# Tuning a nanobody against a DUF3471 domain-containing protein

The starting design is a 112-residue nanobody (VHH) that sets its three binding loops, CDR1, CDR2 and CDR3, against a patch of strands and loops on a DUF3471 domain-containing protein from Spirosomataceae. Every structure and binding effect described here comes from computation, not measurement.

Target sequence, possibly one domain of the protein: MKALFLSALLMYTSAAVSPVSAHNTPNQASAFITADDKELQQYAGTYTFTENGTFQKLTITVEKGELYGQVDSNESYKLVKQSEPDSYKSTSTYGSVYTFTRDPNTKAVTGFRMKIMDYNLEGKKDKQ

Starting nanobody: EVQLVESGGGLVQAGGSLRLSCVASGITKPLLKMAWYRQPPGNERDWVATISLDIKTYADSVKGRFTVSRDNAKNTLYLQMNSLEPEDTATYYCWDFMRRIWGQGTLVTVSS

The predicted pose of the binder on its target:
């Protein structure tokens, strides 16, 4: 059983000067490089931190091909894909790194681990 | 042993200002989520302000007058208190959410 994050990898086209008087088609390489929103949706939802008393909720959303993470009522920050599978780094000044976890059989995302300022925290995806 | 020690309390006239400090000692990781509470004489401990990552939140009674901040280079939490009122008289405590510990408190007395 395998579940891998699949980025939509694209067919390339570039913007070019056209005899059709600058009615160039958009650069298709740019359109195909962006990550597929449907693939990112697997991470979206709310998660509950396992350890009580510090943080309670992580909210993950997808907007215009990007993941966003919000811890409790703090600001929402863009999450940037890292080279490790299921790993994303927050653009916040704390630079927290999330690694989403999966059920080994269904491959569904079931939780996360978060590294922030030498702390290692974790949580479970809320049902539904 | 991790300890939180508040300081900067004292007697001040109404309308005055004080800056409280809460120094953490014995920690091996930075301050992450911290709060100020206060206990008026003969009353329960009330929440004052929280700093969590980049967000600061305040009780309605202190908004616009108090400012919480954190300096992780000094392992210190601050509370800047301006426009003090007699109702602000209390023992002020810091709370560390990660370590679940209180400081010993610093007394603030605001006179008319």
């Amino acid at each position: 059983m395998k579940a891998l994050f699949l980025s939509a990898l694209l067919m390339y086209t570039s913007a070019a000067v056209s005899p059709v008087s600058a009615h160039n088609t958009p650069n298709q390489a740019s359109a195909f490089i962006t990550a597929d929103d449907k693939e990112l949706q697997q991470y979206a939802g709310t998660y509950t931190f396992t350890e009580n008393g510090t943080f309670q909720k992580l909210t993950i959303t997808v907007e215009k091909g990007e993941l966003y993470g919000q811890v409790d009522s703090n600001e929402s920050y863009k999450l940037v894909k890292q080279s490790e599978p299921d790993s994303y780094k927050s653009t916040s000044t704390y630079g927290s790194v999330y690694t989403f976890t999966r059920d080994p059989n269904t491959k569904a995302v079931t939780g996360f681990r978060m590294k922030i300022m030498d702390y290692n925290l974790e949580g479970k995806k809320d049902k539904q | 042993e991790v300890q939180l020690v508040e300081s900067g309390g004292g007697l001040v006239q109404a309308g005055g200002s004080l800056r409280l400090s809460c120094v953490a000692s014995g920690i091996t990781k930075p301050l992450l989520k911290m709060a100020w509470y206060r206990q008026p004489p003969g009353n329960e401990r009330d929440w004052v302000a929280t700093i969590s990552l980049d967000i600061k939140t305040y009780a309605d009674s202190v908004k616009g007058r108090f400012t919480v901040s954190r300096d992780n280079a000094k392992n210190t939490l601050y509370l800047q208190m301006n426009s003090l009122e007699p109702e602000d008289t209390a023992t002020y405590y810091c709370w560390d959410f990660m370590r679940r510990i209180w400081g010993q408190g610093t007394l603030v007395t605001v006179s008319s």

Numbering runs sequentially along each chain and follows no antibody scheme. Residues belong to the binder unless identified as the target's.

In CDR1, Lys29 and Pro30 lie along the target's Met117, Asp118 and Tyr119. Leu32 rests against target Phe55, Ile116 and Tyr119, and Lys33 hydrogen-bonds to the backbone of target Thr54. In CDR2, Leu53 sits among target Phe55, Asn74, Tyr94 and Ile116, Asp54 hydrogen-bonds to target Tyr77, and Ile55 touches target Asn74. Framework Arg70 bonds to target Tyr94. CDR3, from Phe97 to Arg100, reaches both the target's Thr54 loop and its Tyr119.

## Trial 1

What does Leu53→Trp + Phe97→Leu do to the starting design?

Prediction: It comes out far behind, and the start remains the running best. Leu53 had nestled among target Phe55, Tyr94 and Ile116, while Phe97 covered target Gly53 and Thr54. The variant has no reliable pose. Tryptophan may be too bulky for that hydrophobic cluster, though the swaps cannot be judged separately.

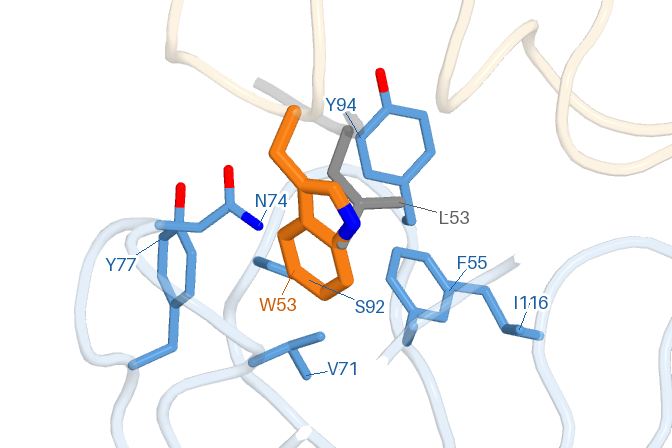
Leu53→Trp, with the old side chain in gray, the new one in orange, and target residues including Phe55, Tyr94 and Ile116 in blue. Dashes in these pictures mark polar contacts in a single prediction; only those that persist from model to model count as bonds in the text.

## Trial 2

How does Lys29→Val + Asp54→Tyr fare?

Prediction: The pair is predicted to be very harmful. Lys29 had hydrogen-bonded to the backbone of target Asp118, and Asp54 to target Tyr77. Valine's side chain cannot form such a bond, and tyrosine is much larger than aspartate. Either could matter, but the variant cannot be placed with confidence.

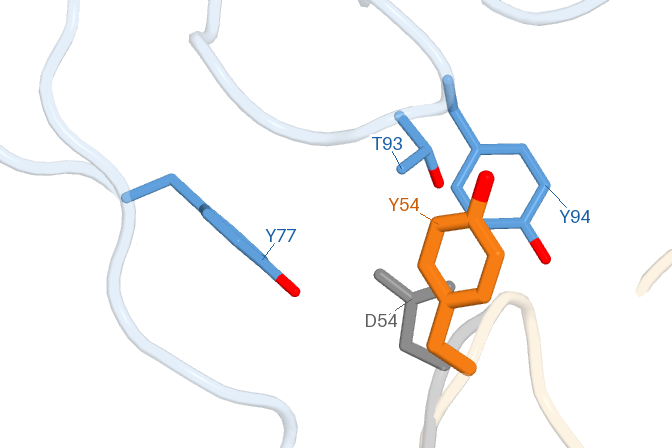
Asp54→Tyr, laid onto the earlier design's pose beside target Tyr77, Thr93 and Tyr94.

## Trial 3

What follows from Phe97→Ala + Arg100→Ile in CDR3?

Prediction: This variant comes out behind. Alanine only grazes target Gly53 and Thr54, where the phenyl ring had packed. Isoleucine gives up arginine's hydrogen bond to the backbone of target Asn52 and finds no lasting partner. Together, the swaps seem to loosen the hold on this target loop.

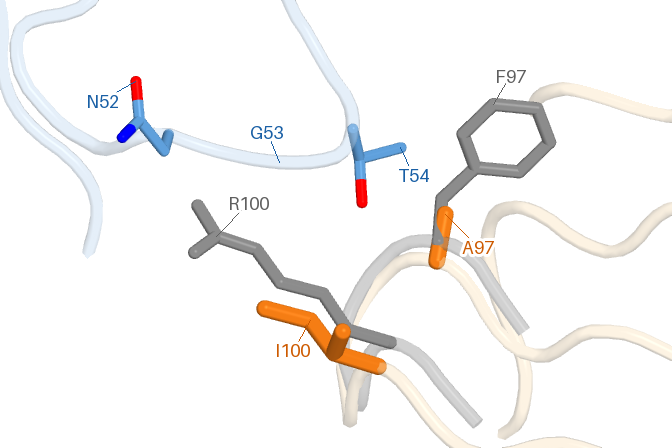
Phe97→Ala + Arg100→Ile beside target Asn52, Gly53 and Thr54.

## Trial 4

Where does Ser52→Val + Arg99→Ser leave the design?

Prediction: It falls behind the running best. Ser52 had lightly brushed target Phe55 and Asn74, and Arg99 had hydrogen-bonded to target Tyr119. No dependable pose emerges, so crowding by the branched valine and the short reach of the new serine are only possible explanations.

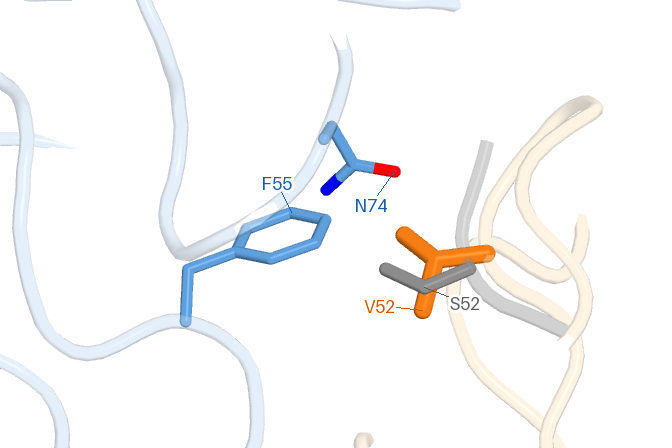
Ser52→Val, overlaid on the earlier design's pose near target Phe55 and Asn74.

## Trial 5

What is the effect of Pro30→Arg + Leu53→Gln?

Prediction: The design comes out far behind. Pro30 had leaned on target Met117 and bonded through its backbone to target Tyr119, while Leu53 occupied the hydrophobic cluster. Charged or polar replacements may be costly to bury against these oily surfaces, although their contacts are too uncertain to describe.

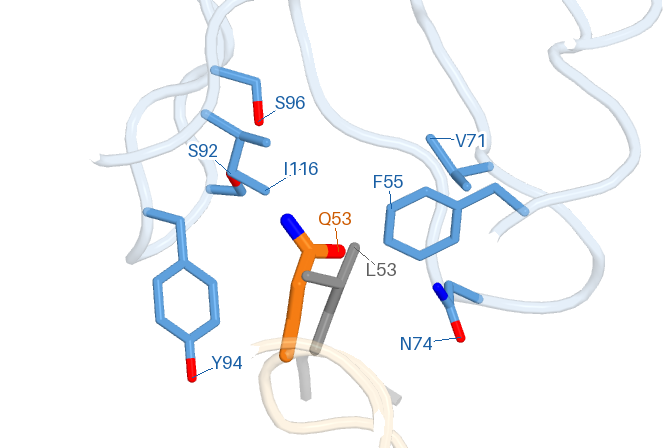
Leu53→Gln among target Phe55, Val71, Asn74, Tyr94 and Ile116.

## Trial 6

How does CDR3 respond to Phe97→Tyr + Met98→Phe?

Prediction: The pair comes out ahead, and both swaps enter the running best. Tyr97 touches target Gly53 and Thr54 more lightly than phenylalanine did. Met98 had contacted target Thr54 and Tyr119; Phe98 keeps to the tyrosine, and Leu32 picks up the threonine. Packing between aromatic rings may explain the gain, but neither swap is tested alone.

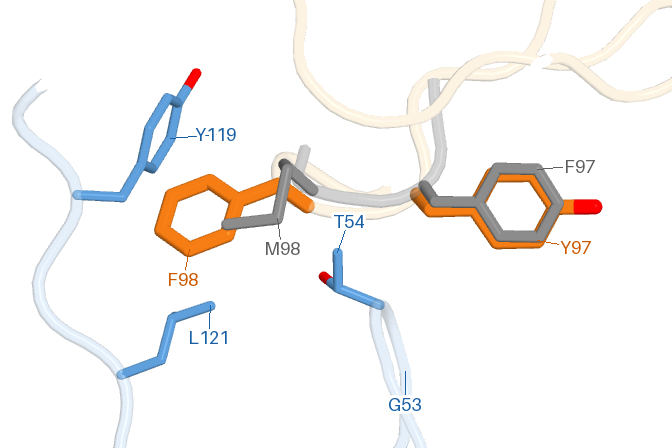
Phe97→Tyr + Met98→Phe with target Gly53, Thr54, Tyr119 and Leu121.

## Trial 7

What happens with Arg99→His alone?

Prediction: The swap is predicted to be harmless but no improvement, so Arg99 stays. Histidine lies against target Tyr119, where arginine made a hydrogen bond. Tyrosine offers both a ring and a polar group, and one kind of contact appears to substitute for the other.

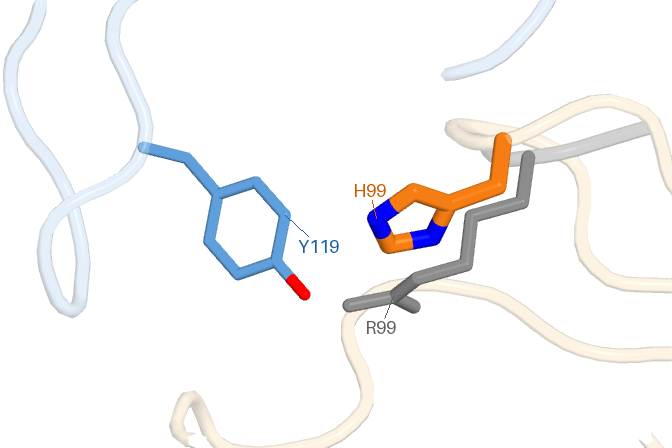
Arg99→His next to target Tyr119.

## Trial 8

What does Ile55→Leu change in CDR2?

Prediction: It is predicted to be helpful and joins the running best. Isoleucine touched only target Asn74. Leucine also reaches target Ser73, and its backbone hydrogen-bonds to target Asn74. Leu53 gains contact with target Val71, while Leu32 leaves target Thr54. The two side chains are isomers, so moving the branch away from the backbone probably lets the loop settle more closely.

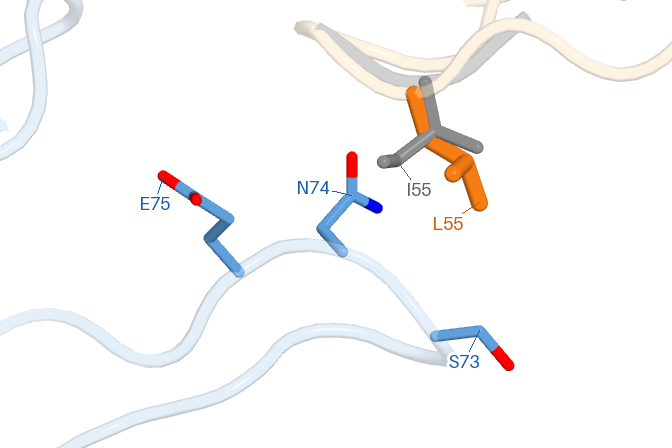
Ile55→Leu alongside target Ser73, Asn74 and Glu75.

## Trial 9

How does the design take Lys56→Pro?

Prediction: It comes out about level, and Lys56 is retained. Neither residue keeps up a contact with the target. Nearby, Leu53 loses target Val71, Asp54 its bond to target Tyr77, and Leu55 its backbone bond to target Asn74. The contacts do not explain why these losses cost so little.

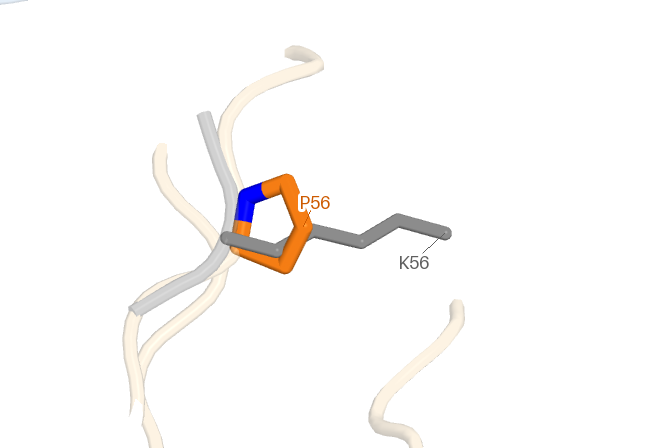
Lys56→Pro, with no target residue near enough to be drawn.

## Trial 10

What comes of Asp54→Glu + Arg99→Ile?

Prediction: The variant lands far behind. In the running best, Asp54 hydrogen-bonds to target Tyr77 and Tyr94. The longer glutamate bonds instead to target Thr93 and, through its backbone, target Asn74. Ile99 loses touch with target Tyr119. Keeping the negative charge does not preserve the bonding pattern, though either swap could account for the decline.

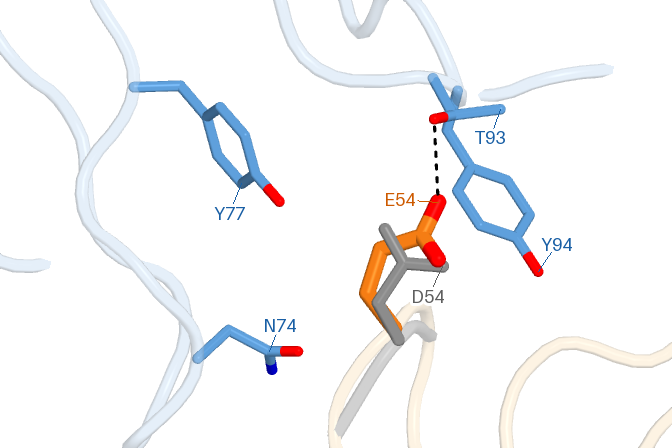
Asp54→Glu with target Asn74, Tyr77, Thr93 and Tyr94.

## Trial 11

How does Ser52→Met + Leu53→Ile compare with the running best?

Prediction: It trails by a wide margin. Methionine presses against target Phe55 and Asn74, which serine only skimmed. Ile53 stays in the hydrophobic cluster but loses target Val71 and Asn74, along with the backbone bond to target Tyr94. Leu55's backbone bond also goes. Added bulk and altered branching may together unseat CDR2.

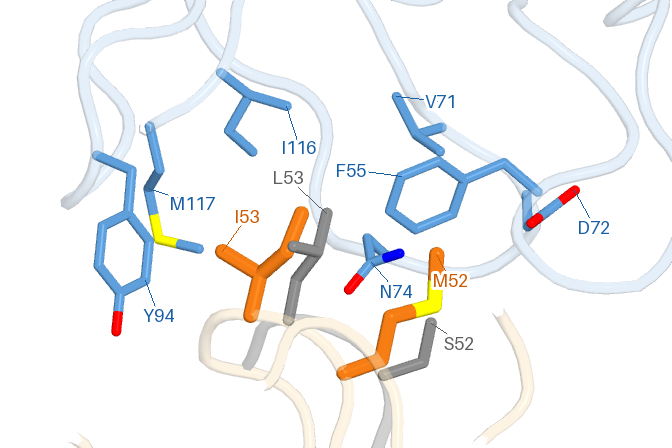
Ser52→Met + Leu53→Ile amid target Phe55, Val71, Asn74, Tyr94 and Ile116.

## Trial 12

What does Leu32→Pro + Asp54→Leu bring?

Prediction: These swaps are predicted to be very harmful together. Leu32 had lain against target Phe55, Met117 and Tyr119, and Asp54 had bonded to target Tyr77 and Tyr94. There is no trustworthy new pose. Proline might distort CDR1, and leucine's side chain cannot replace aspartate's hydrogen bonds.

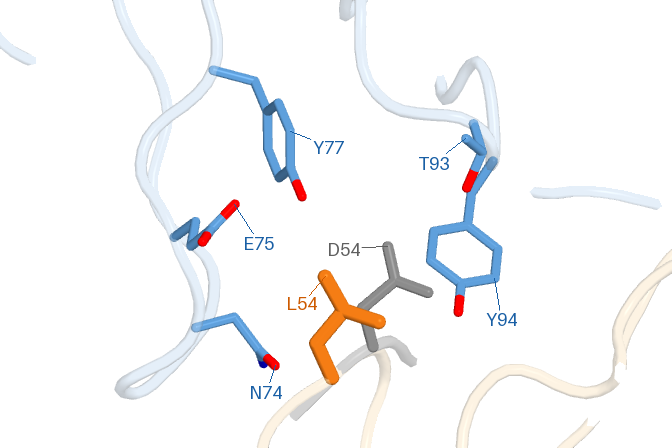
Asp54→Leu near target Asn74, Tyr77, Thr93 and Tyr94.

## Trial 13

And what of Asp54→Tyr by itself?

Prediction: It comes out behind. Tyrosine packs against target Tyr77 and Tyr94 instead of hydrogen-bonding to them, and forms bonds to target Thr93 and, through its backbone, Asn74. Leu32 and Arg100 gain packing too. Since these additions do not compensate, aspartate's compact, charged side chain seems the better match here.

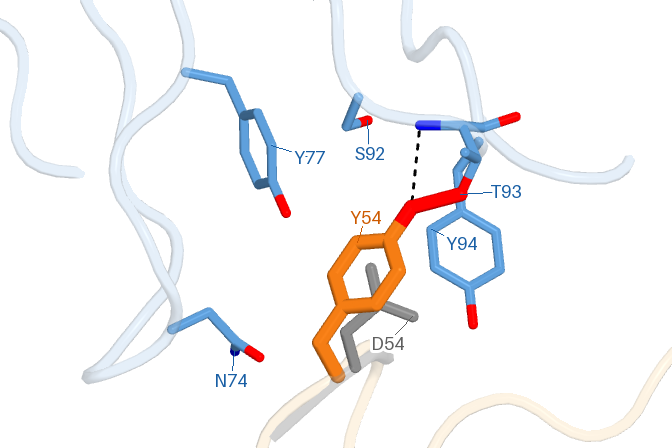
Asp54→Tyr beside target Asn74, Tyr77, Thr93 and Tyr94.

## Trial 14

How does Lys29→Trp + Leu32→Val play out in CDR1?

Prediction: The design drops far behind. Trp29 trades target Asp118 for Met117, while the shorter Val32 keeps target Phe55 but exchanges target Met117 and Tyr119 for Tyr94. The nanobody shifts: Pro30 and Leu53 lose their backbone bonds, and Leu53 leaves target Ile116. This suggests that CDR1 helps position CDR2 on the target.

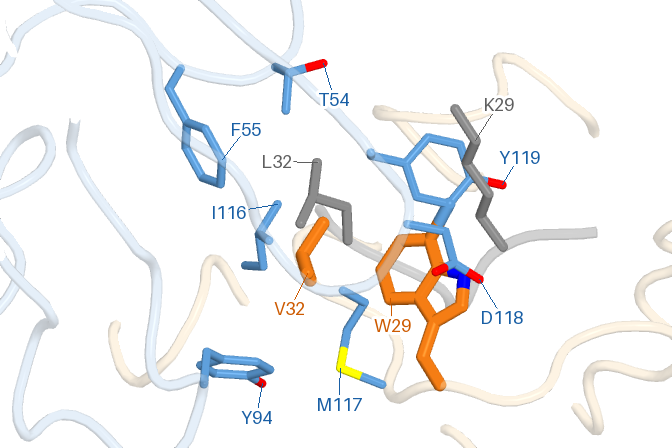
Lys29→Trp + Leu32→Val with target Phe55, Tyr94, Met117, Asp118 and Tyr119.

## Trial 15

What results from Leu53→Tyr + Asp54→Trp?

Prediction: The combination is predicted to be strongly harmful. Tyr53 retains target Phe55, Tyr94 and Ile116 but loses Val71 and Asn74. Trp54 rests on target Tyr77 and Tyr94 without aspartate's hydrogen bonds, and Leu55's backbone bond disappears. Two adjacent large rings may be more than this site accommodates.

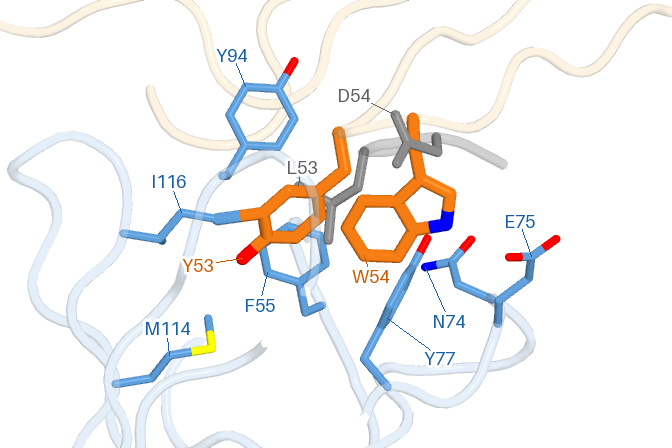
Leu53→Tyr + Asp54→Trp among target Phe55, Asn74, Tyr77, Tyr94 and Ile116.

## Trial 16

Where does Lys33→Tyr + Leu55→Trp come out?

Prediction: Far behind the running best. Tyr33 touches target Thr54 and Phe55 but lacks lysine's hydrogen bond to the threonine's backbone. Trp55 keeps leucine's contacts. Elsewhere, Ser52 and Leu53 gain bonds to target Asn74, and Leu32 replaces Asp54 in packing against target Tyr94. Losing the lysine bond may matter, but the contacts do not clearly explain so large a drop.

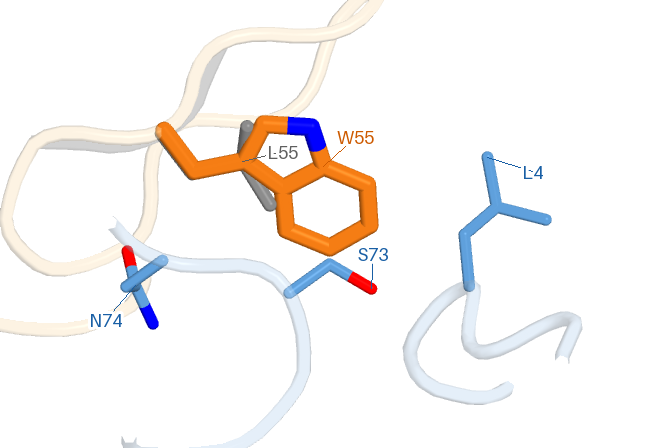
Leu55→Trp near target Leu4, Ser73 and Asn74.

## Trial 17

What is the outcome of Ser52→Ile + Tyr97→Arg?

Prediction: This pair comes out far behind. Both original residues made only glancing contact, Ser52 with target Phe55 and Asn74, and Tyr97 with target Gly53 and Thr54. Yet the variant finds no convincing placement. Lightly engaged positions may still have little room to spare, or may help shape their own loops.

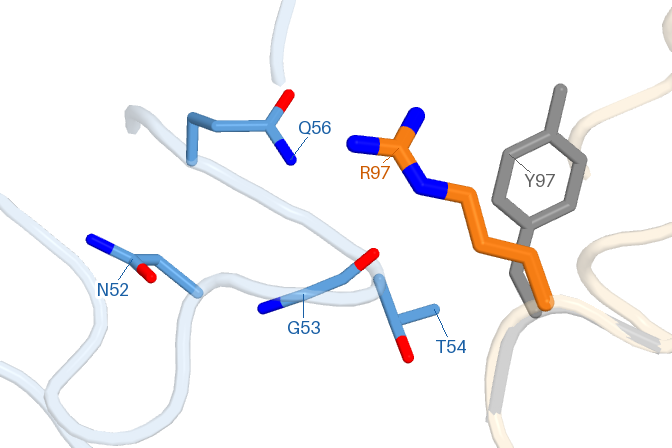
Tyr97→Arg, superimposed on the earlier design's pose by target Asn52, Gly53, Thr54 and Gln56.

## Trial 18

How does Pro30→Gly + Arg100→Lys turn out?

Prediction: It comes out ahead and becomes the running best. Gly30 gives up proline's contact with target Met117 but keeps the backbone bond to target Tyr119. Lys100 preserves the salt bridge that Arg100 by now makes with target Glu51. Lys29 regains its bond to the backbone of target Asp118, and Arg99 adds packing against target Tyr119. Glycine's flexibility may help CDR1 settle, though the credit belongs to the pair.

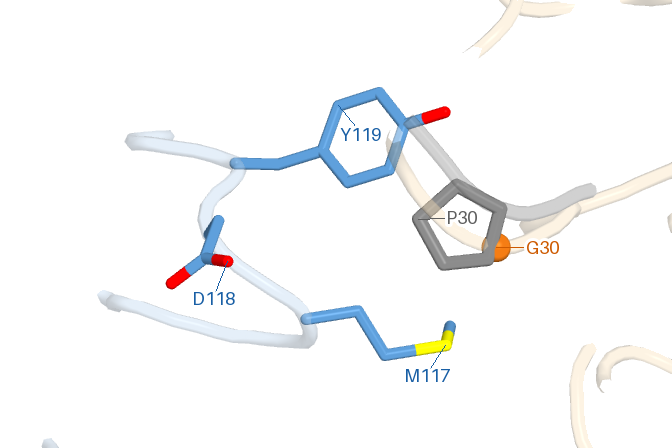
Pro30→Gly beside target Met117, Asp118 and Tyr119.

## Trial 19

What does Leu53→Phe + Tyr97→Leu do?

Prediction: The pair is predicted to be very harmful and is not kept. Phe53 holds leucine's packing partners and adds target Asn74, but loses the backbone bond to target Tyr94. Asp54 and Leu55 lose their backbone bonds to target Asn74. Leu97 gains one to target Thr54, which tyrosine hardly reached. The larger ring at position 53 may push CDR2 out of alignment.

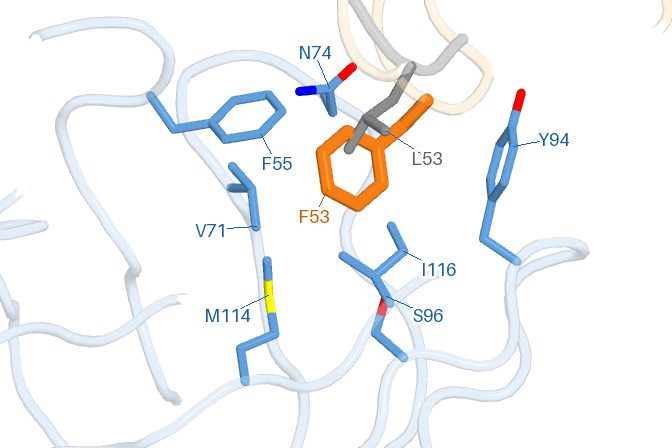
Leu53→Phe among target Phe55, Val71, Asn74, Tyr94 and Ile116.

## Which design comes out best overall?

The design from trial 18 is the overall best, far ahead of the start in the prediction and with a confidently modelled interface. It carries Pro30→Gly + Ile55→Leu + Phe97→Tyr + Met98→Phe + Arg100→Lys.

Final nanobody: EVQLVESGGGLVQAGGSLRLSCVASGITKGLLKMAWYRQPPGNERDWVATISLDLKTYADSVKGRFTVSRDNAKNTLYLQMNSLEPEDTATYYCWDYFRKIWGQGTLVTVSS

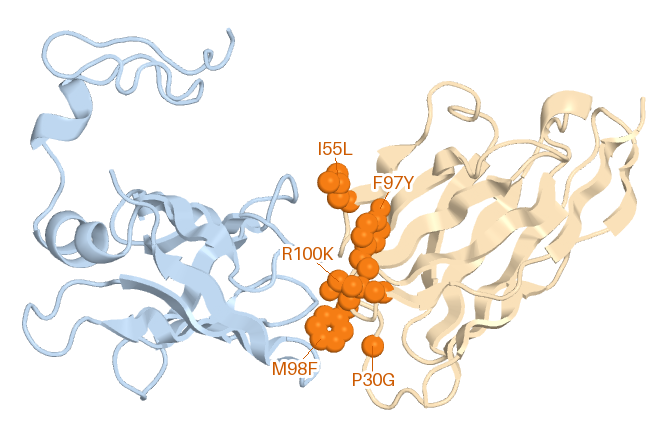
The whole final complex, with the target in pale blue, the binder in pale orange, and side chains that differ from the start as orange spheres.

## What does this target want from a binder?

The predictions favor a hydrophobic centre of moderate bulk, with Leu32 and Leu53 against target Phe55 and Ile116. Every replacement of either leucine comes out far behind, although always alongside another swap. Single swaps give firmer evidence next door: aspartate is preferred to tyrosine at position 54, beside target Tyr77, and leucine to isoleucine at position 55, against target Ser73 and Asn74.

Around that centre, the favored design surrounds target Tyr119 with Lys29, the backbone of Gly30, an aromatic Phe98 and Arg99, where histidine does about as well. Long, positively charged side chains supply polar links: Lys29 and Lys33 to the target's backbone, Arg70 to target Tyr94, and Lys100 to target Glu51.

The predictions argue against large rings at positions 53 and 54 and, on the evidence of paired swaps, against enlarging Ser52 or removing the polar side chains at positions 29, 33, 99 and 100. They favor shapes that let the loops lie neatly against the target over bulk that merely adds contacts.